The surface that the binder covers on this NlpC/P60 domain-containing protein from Sphingomonadales is formed by several strands and their adjoining loops, and mixes hydrophobic side chains with charged ones. The binder is a nanobody, numbered sequentially rather than by an antibody scheme. All structures and outcomes here come from computational prediction, and none has been measured experimentally.

The target sequence is MTGKELAARARGLVGAPFRLHGRDPHSGLDCVGVLASAIGRPDALPNGYALRMRQMPGVSGVVEALGLHPTCGAILPGDILMLRPSHCQFHLAIAIDAGSVVHAHAGLRKVVLGPLPTEWPIAAHWRLKSQSPDR

The starting nanobody is QVQLQESGGGLVQPGGSLRLSCAASGSTISGATIGWYRQAPGKQREPVAISYGNGNTVYAEPVKGRFTISRDNAQNKVYLQMNSLKPEDTAVYYCWLNAPSPPSSSWGQGTQVTVSS

Co-folded model of the target and the binder:
């Protein structure tokens, strides 16, 4: 699966209801649920995952299991961003392009396509590993 | 490159109405995602209303029932009708557009809305 394909899957989730800890696009998704659904691994992420914390959660095992690697620099379609809305909160988003993301928006109570919030620092930036045996 | 220009802001009394306009150039708004966002002094920019290319709309809870987003594809414009305005609606209002093909996004320059008695 390419980053462009992941971005397209994320766009397909726009309009799904927001639900804290939600993992089903029909009944609701949170930001972790958006990632799990888009990458095609709805059961890969633990239920009750807490993003209200001061320190970056230890996610290296999950990142590895999802076939992601850390990256930096330019944001490409399908990149996964861990954003920091406040000093005690983290939030996941999937990049559609350099300036826009798909994410579960609690205030709008929906999964939305919207601007990348520039007020929220990027605490982590991941990209799909290239697993292209035909290349 | 898409360029966006907002207009229609101003000073209005509580309970009044304003209609904001966003004129797009450099790309069609047909099929694009377009939204209105606002930023009050000292606060983060927040979503107000989003119109998706498939016709679906989303509104922030504080504006539901009072604000309406709409499009005029022929004039390449997007509108925000704001009724029953409250002092809490005072902000700079920005238009934002995401074009799907090729993927790109742009912000407008903003228009000031002030609700004060």
């Amino acid at each position: 699966m390419t980053g462009k394909e992941l971005a397209a899957r994320a766009r397909g989730l726009v309009g799904a209801p927001f639900r804290l800890h939600g993992r089903d696009p029909h009944s609701g998704l949170d930001c972790v649920g958006v990632l799990a659904s888009a990458i095609g691994r709805p059961d890969a992420l633990p239920n009750g995952y807490a993003l209200r914390m001061r320190q970056m959660p230890g996610v290296s095992g999950v990142v590895e299991a999802l076939g992601l690697h850390p990256t930096c620099g330019a944001i490409l379609p399908g990149d996964i961003l861990m954003l920091r809305p406040s000093h005690c909160q983290f939030h996941l988003a999937i990049a559609i392009d350099a300036g826009s993301v798909v994410h579960a928006h609690a205030g709008l109570r929906k999964v939305v396509l919207g601007p990348l919030p520039t007020e929220w620092p990027i605490a982590a930036h991941w990209r799909l590993k290239s697993q292209s045996p035909d290349r | 490159q898409v360029q966006l220009q907002e207009s229609g802001g101003g000073l209005v009394q509580p309970g009044g109405s304003l209609r904001l306009s966003c004129a797009a150039s450099g790309s069609t708004i047909s099929g694009a995602t377009i939204g209105w966002y606002r930023q009050a002094p000292g606060k983060q920019r927040e979503p107000v209303a989003i119109s998706y290319g498939n016709g679906n709309t989303v509104y922030a809870e504080p504006v539901k029932g009072r604000f309406t987003i709409s499009r005029d594809n022929a004039q390449n414009k997007v509108y925000l009708q704001m009724n029953s305005l409250k002092p809490e609606d005072t902000a700079v209002y920005y238009c934002w557009l995401n074009a799907p093909s090729p993927p790109s996004s742009s912000w407008g320059q903003g228009t000031q809305v002030t609700v004060s008695s």

Each trial mutates the reference, the best design so far, and is judged against it.

In trial 1, p.Pro100Glu + p.Ser105Gln leaves the score essentially unchanged. In CDR3, Glu100 forms a salt bridge with target Arg11, which proline only grazed, and Gln105 settles against target Gly99. However, binder Tyr52 loses both its packing on target Leu113 and its hydrogen bond to that residue's backbone. Gains and losses may cancel, and the starting design remains the reference.

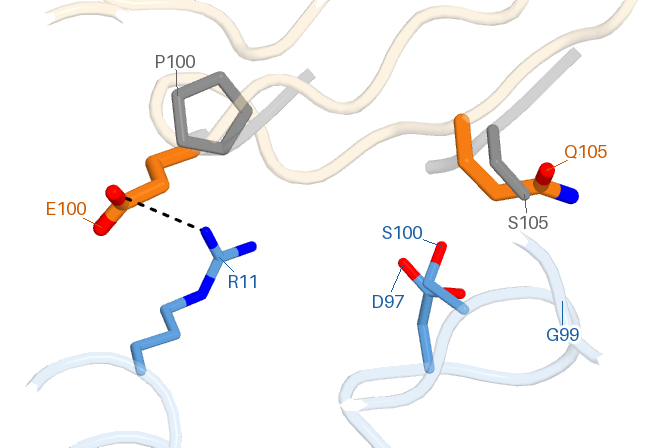
Mutations p.Pro100Glu + p.Ser105Gln near target Arg11, Asp97, Gly99 and Ser100, with old side chains gray, new ones orange and target residues blue. The close-ups each come from a single predicted structure, whose polar contacts are dashed; only those that persist from model to model count as bonds in the text.

Trial 2, p.Trp96Leu + p.Ser105Asn, is predicted to diminish binding sharply and is discarded. The model cannot place the variant with confidence. In the reference, Trp96 of CDR3 lies across target Ser100, Gly114 and Pro115, whereas binder Ser105 hardly meets the target. Glycine and proline offer a good resting surface for a broad aromatic ring, so the smaller leucine is the likelier cause.

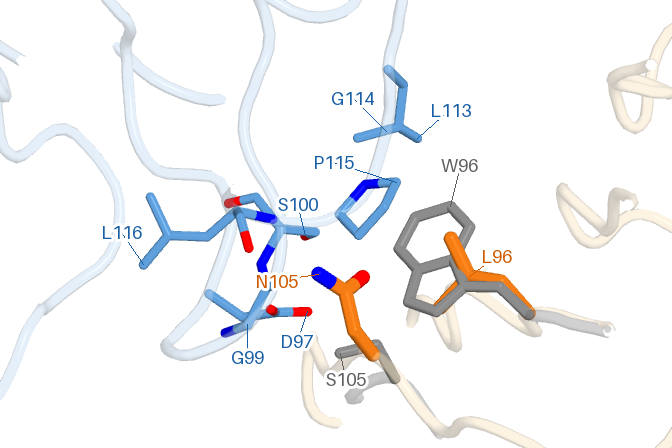
Mutations p.Trp96Leu + p.Ser105Asn superimposed on the reference pose, near target Asp97, Ser100, Gly114 and Pro115.

With p.Asn98Lys + p.Ser101Asn, trial 3 is superior by the score. Asn98 of CDR3 hydrogen-bonded to target Arg11, Asp97 and Ser100. Lysine instead forms a salt bridge with Asp97 and packs against Ser100 and Leu113, a setting that suits its charged tip and aliphatic stem. Binder Ile50 also gains contact with target Val112. Since binder position 101 makes no lasting contact in either form, lysine is the more plausible contributor. Both mutations enter the reference.

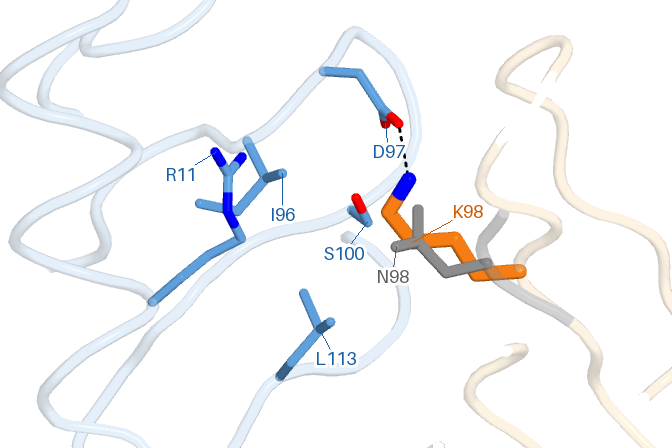
Mutation p.Asn98Lys with target Arg11, Ile96, Asp97, Ser100 and Leu113.

Trial 4 introduces p.Thr33His + p.Ile50Phe + p.Tyr52Trp + p.Tyr59Phe and is far less likely to bind, by the model. No reliable pose emerges. In the reference, Thr33 of CDR1 rests on target Leu113 and Ile50 of CDR2 on target Val112, while the neighboring Tyr52 lies against target Val14 and hydrogen-bonds to the Leu113 backbone. Enlarging all three may crowd this strand; binder position 59 only brushes target Leu108. The set is dropped.

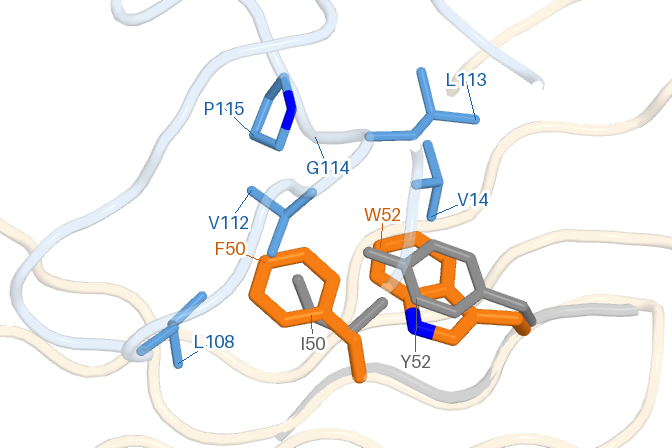
Mutations p.Ile50Phe + p.Tyr52Trp overlaid on the reference pose, beside target Val14, Val112 and Leu113.

The pair p.Thr33Gly + p.Tyr59Ile in trial 5 is inferior by the score and is not kept. Lacking a side chain, binder Gly33 gives up the contact with target Leu113, and binder Ile50 no longer packs on target Val112. Binder Ile59 skims target Leu108 much as tyrosine did, which suggests that the cost lies in the thinner hydrophobic cover over the strand.

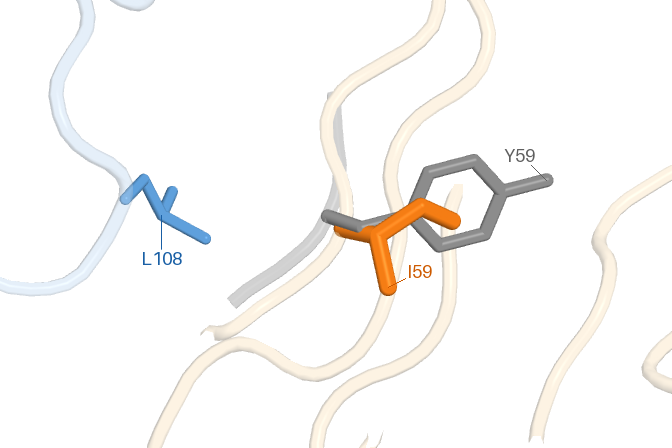
Mutation p.Tyr59Ile beside target Leu108.

In trial 6, p.Ile50Phe + p.Tyr52Phe + p.Trp96Gly + p.Lys98Leu greatly diminishes predicted binding. The variant has no dependable placement. It removes the binder's ring over target Gly114 and Pro115, the charge facing Asp97 and the hydroxyl presumed to bond with the Leu113 backbone, while adding bulk at Val112. Any of these could be responsible, and the reference stands.

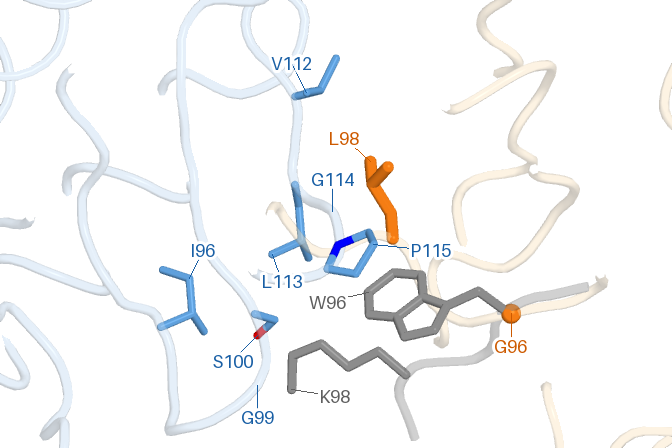
Mutations p.Trp96Gly + p.Lys98Leu mapped onto the reference pose, near target Ile96, Ser100, Leu113, Gly114 and Pro115.

Trial 7, p.Thr33Ala + p.Tyr52Arg, is markedly inferior by the score and is set aside. The model finds no convincing complex. Alanine offers target Leu113 less surface than threonine, and arginine brings a flexible, charged chain to target Val14, a nonpolar site probably better served by the tyrosine ring.

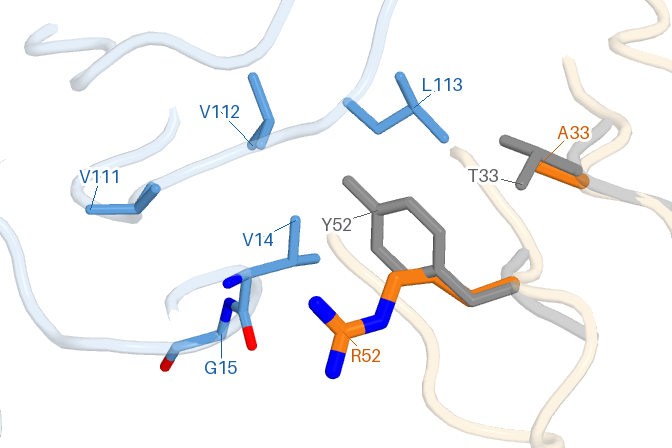
Mutations p.Thr33Ala + p.Tyr52Arg superimposed on the reference pose, near target Val14, Gly15 and Leu113.

By the model, p.Ile50Gly + p.Tyr52Phe makes the nanobody of trial 8 much less likely to bind. Its position on the target is uncertain. Glycine cannot cover target Val112 as isoleucine does, and phenylalanine keeps a ring for target Val14 but has no hydroxyl to offer the Leu113 backbone. The two effects cannot be separated, and neither mutation is retained.

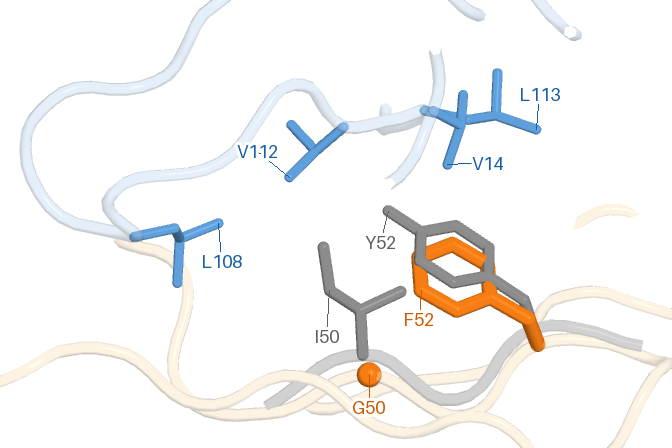
Mutations p.Ile50Gly + p.Tyr52Phe overlaid on the reference pose, beside target Val14, Val112 and Leu113.

For p.Tyr52Lys + p.Pro103Leu, trial 9 predicts a steep fall in binding, so the reference is unchanged. No trustworthy pose is obtained. Lysine, like arginine, replaces the ring at target Val14 with a mobile cation. Binder Pro103 has only marginal contact with target Asp97, although losing its rigidity could also reshape CDR3.

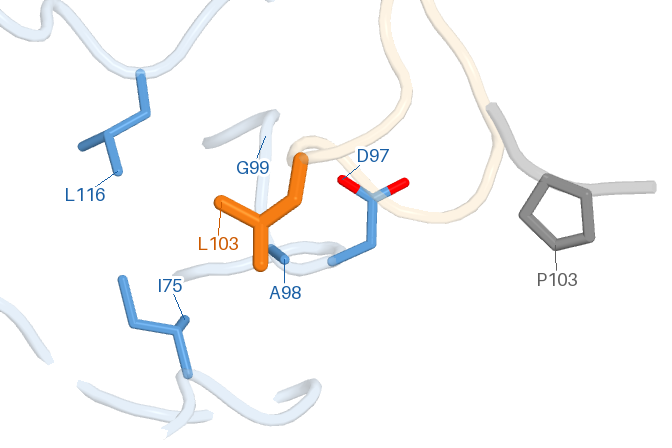
Mutation p.Pro103Leu mapped onto the reference pose, near target Asp97, Ala98 and Gly99.

Trial 10 tests p.Thr33Tyr + p.Trp96Tyr, which is far inferior by the score and goes no further. The model again fails to settle on a complex. Tyrosine may be too large for the space threonine fills beside target Leu113, or too narrow to replace tryptophan across target Ser100, Gly114 and Pro115.

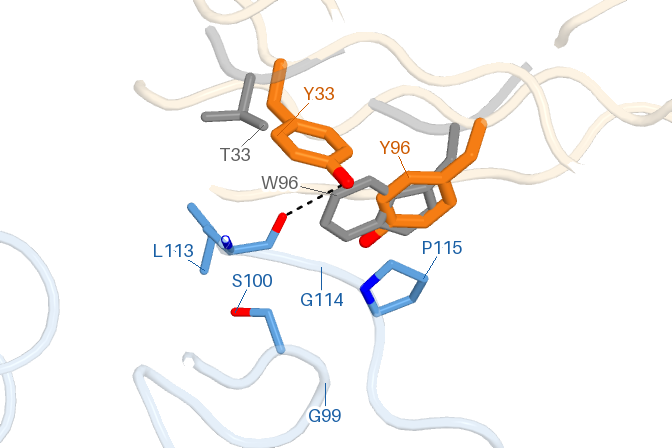
Mutations p.Thr33Tyr + p.Trp96Tyr with target Ser100, Leu113, Gly114 and Pro115.

In trial 11, p.Val58Asp + p.Ser104Thr is predicted to boost binding. Val58 of CDR2 packed against target Leu108 and Lys110. Aspartate relinquishes Leu108 but stays against Lys110 and forms a salt bridge with it. Neither serine nor threonine at binder position 104 holds a steady contact in this comparison, so the charge pair is the likely source of the gain. This variant becomes the reference.

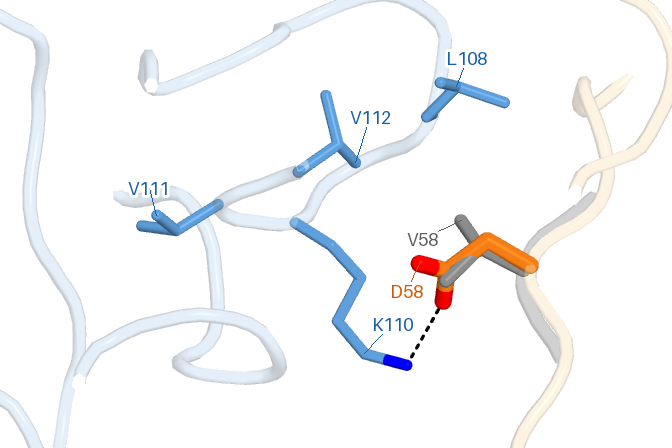
Mutation p.Val58Asp with target Leu108, Lys110, Val111 and Val112.

Carrying p.Gly31Thr + p.Ile34Val + p.Gly53Pro + p.Tyr59Phe, trial 12 is more likely to bind, by the model. Binder positions 31, 34 and 53 have no persistent target contact before or after, and Phe59 grazes target Gly107 and Leu108 as tyrosine did. Binder Lys98 adds packing against target Asp97, but the contacts otherwise leave the gain unexplained. Replacing two glycines might stiffen CDR1 and CDR2. All four mutations are carried forward.

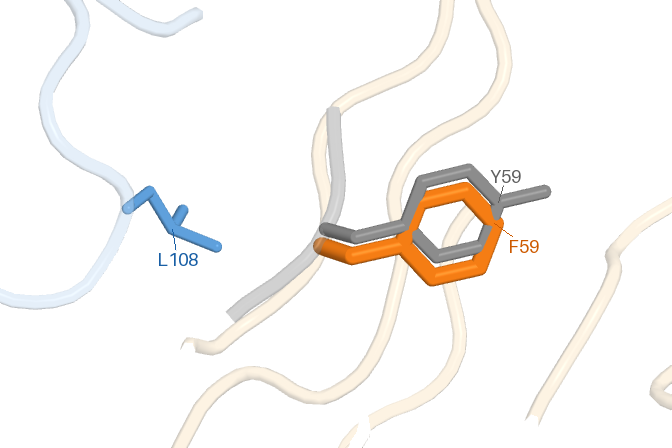
Mutation p.Tyr59Phe beside target Leu108.

Trial 13, p.Asp58Asn + p.Phe59Asn + p.Thr104Val + p.Ser105Asn, diminishes predicted binding and is not adopted. Neutral Asn58 packs on target Leu108 and Lys110 but loses the salt bridge, and Asn59 remains peripheral. The backbone hydrogen bond that binder Thr104 now makes to target Asp97 disappears with valine. Binder Asn105 hydrogen-bonds to Asp97 and rests on target Gly99, apparently without compensating. The result is consistent with a benefit from negative charge opposite Lys110, though it does not isolate one.

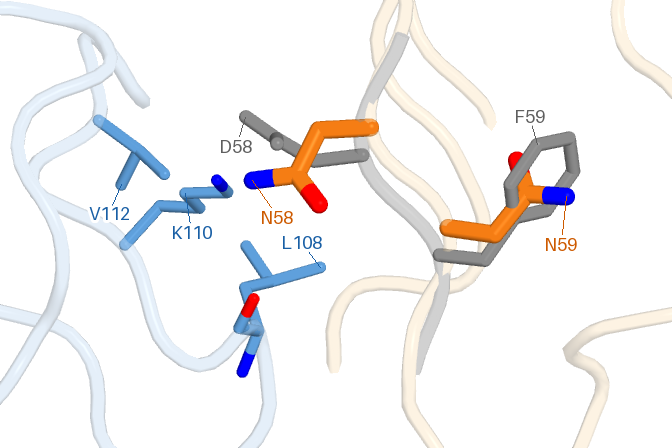
Mutations p.Asp58Asn + p.Phe59Asn near target Leu108, Lys110 and Val112.

With p.Ile50Met + p.Lys98His, trial 14 is much inferior by the score, and the reference holds. The variant cannot be positioned reliably. Histidine is shorter than lysine and mostly uncharged at neutral pH, so it probably cannot sustain the salt bridge to target Asp97 or the packing along Ile96 and Ser100. Flexible methionine may also fit target Val112 less snugly than branched isoleucine.

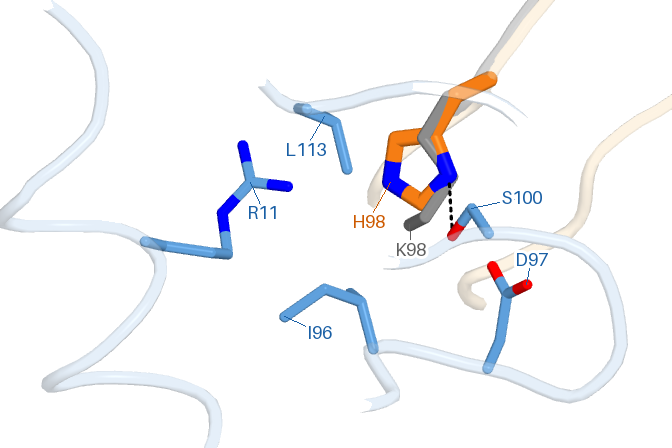
Mutation p.Lys98His with target Arg11, Ile96, Asp97, Ser100 and Leu113.

In trial 15, p.Tyr52Lys + p.Asp58Ile leaves the nanobody far less likely to bind, by the model, and is discarded. No credible arrangement is found. Isoleucine cannot pair with the charge of target Lys110, and lysine again removes the ring from target Val14. Because binder position 58 supported a pose as valine, the loss of Tyr52 is the stronger suspect.

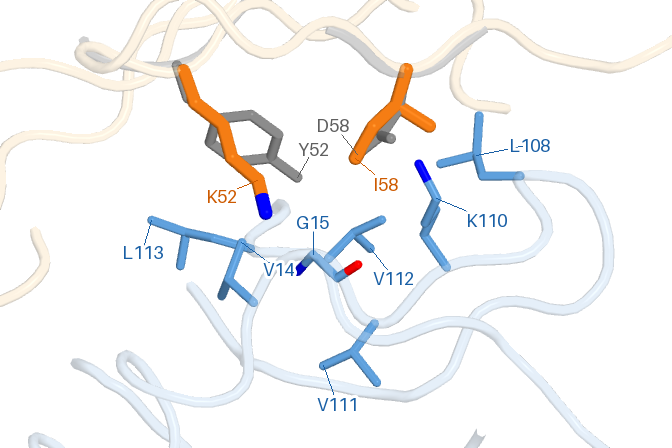
Mutations p.Tyr52Lys + p.Asp58Ile superimposed on the reference pose, near target Val14, Leu108, Lys110 and Leu113.

The best design is therefore that of trial 12, which combines p.Gly31Thr + p.Ile34Val + p.Gly53Pro + p.Val58Asp + p.Tyr59Phe + p.Asn98Lys + p.Ser101Asn + p.Ser104Thr. It is far superior to the starting design by the score, although the model has only moderate confidence in its interface.

Its sequence is QVQLQESGGGLVQPGGSLRLSCAASGSTISTATVGWYRQAPGKQREPVAISYPNGNTDFAEPVKGRFTISRDNAQNKVYLQMNSLKPEDTAVYYCWLKAPNPPTSSWGQGTQVTVSS

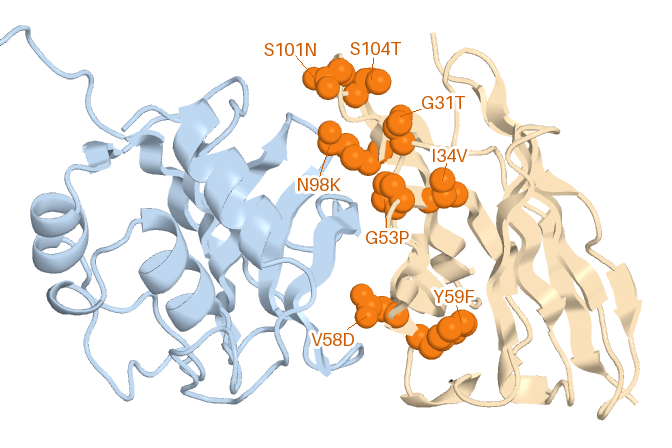
The final complex, with the target pale blue, the binder pale orange and side chains that differ from the start shown as orange spheres.

The predictions favor a binder that covers the target stretch from Val112 to Pro115 with closely fitted side chains: a small threonine at binder position 33, a branched isoleucine at 50, a tyrosine at 52 that also bonds to the Leu113 backbone, and a broad tryptophan at 96. Around this core they favor complementary charges, with binder Lys98 facing target Asp97 and binder Asp58 facing target Lys110. The framework completes the modelled interface, placing Tyr37 and Trp107 on target Pro115, Pro47 on His105 and Leu108, Gln44 on Glu119 and Trp120, and Glu61 on Arg109.

The predictions disfavor replacing binder Tyr52 or Trp96, enlarging or shrinking positions 33 and 50, and neutralizing either salt bridge. Since every trial combines mutations, these preferences are inferred from recurring patterns and are not established for any single residue.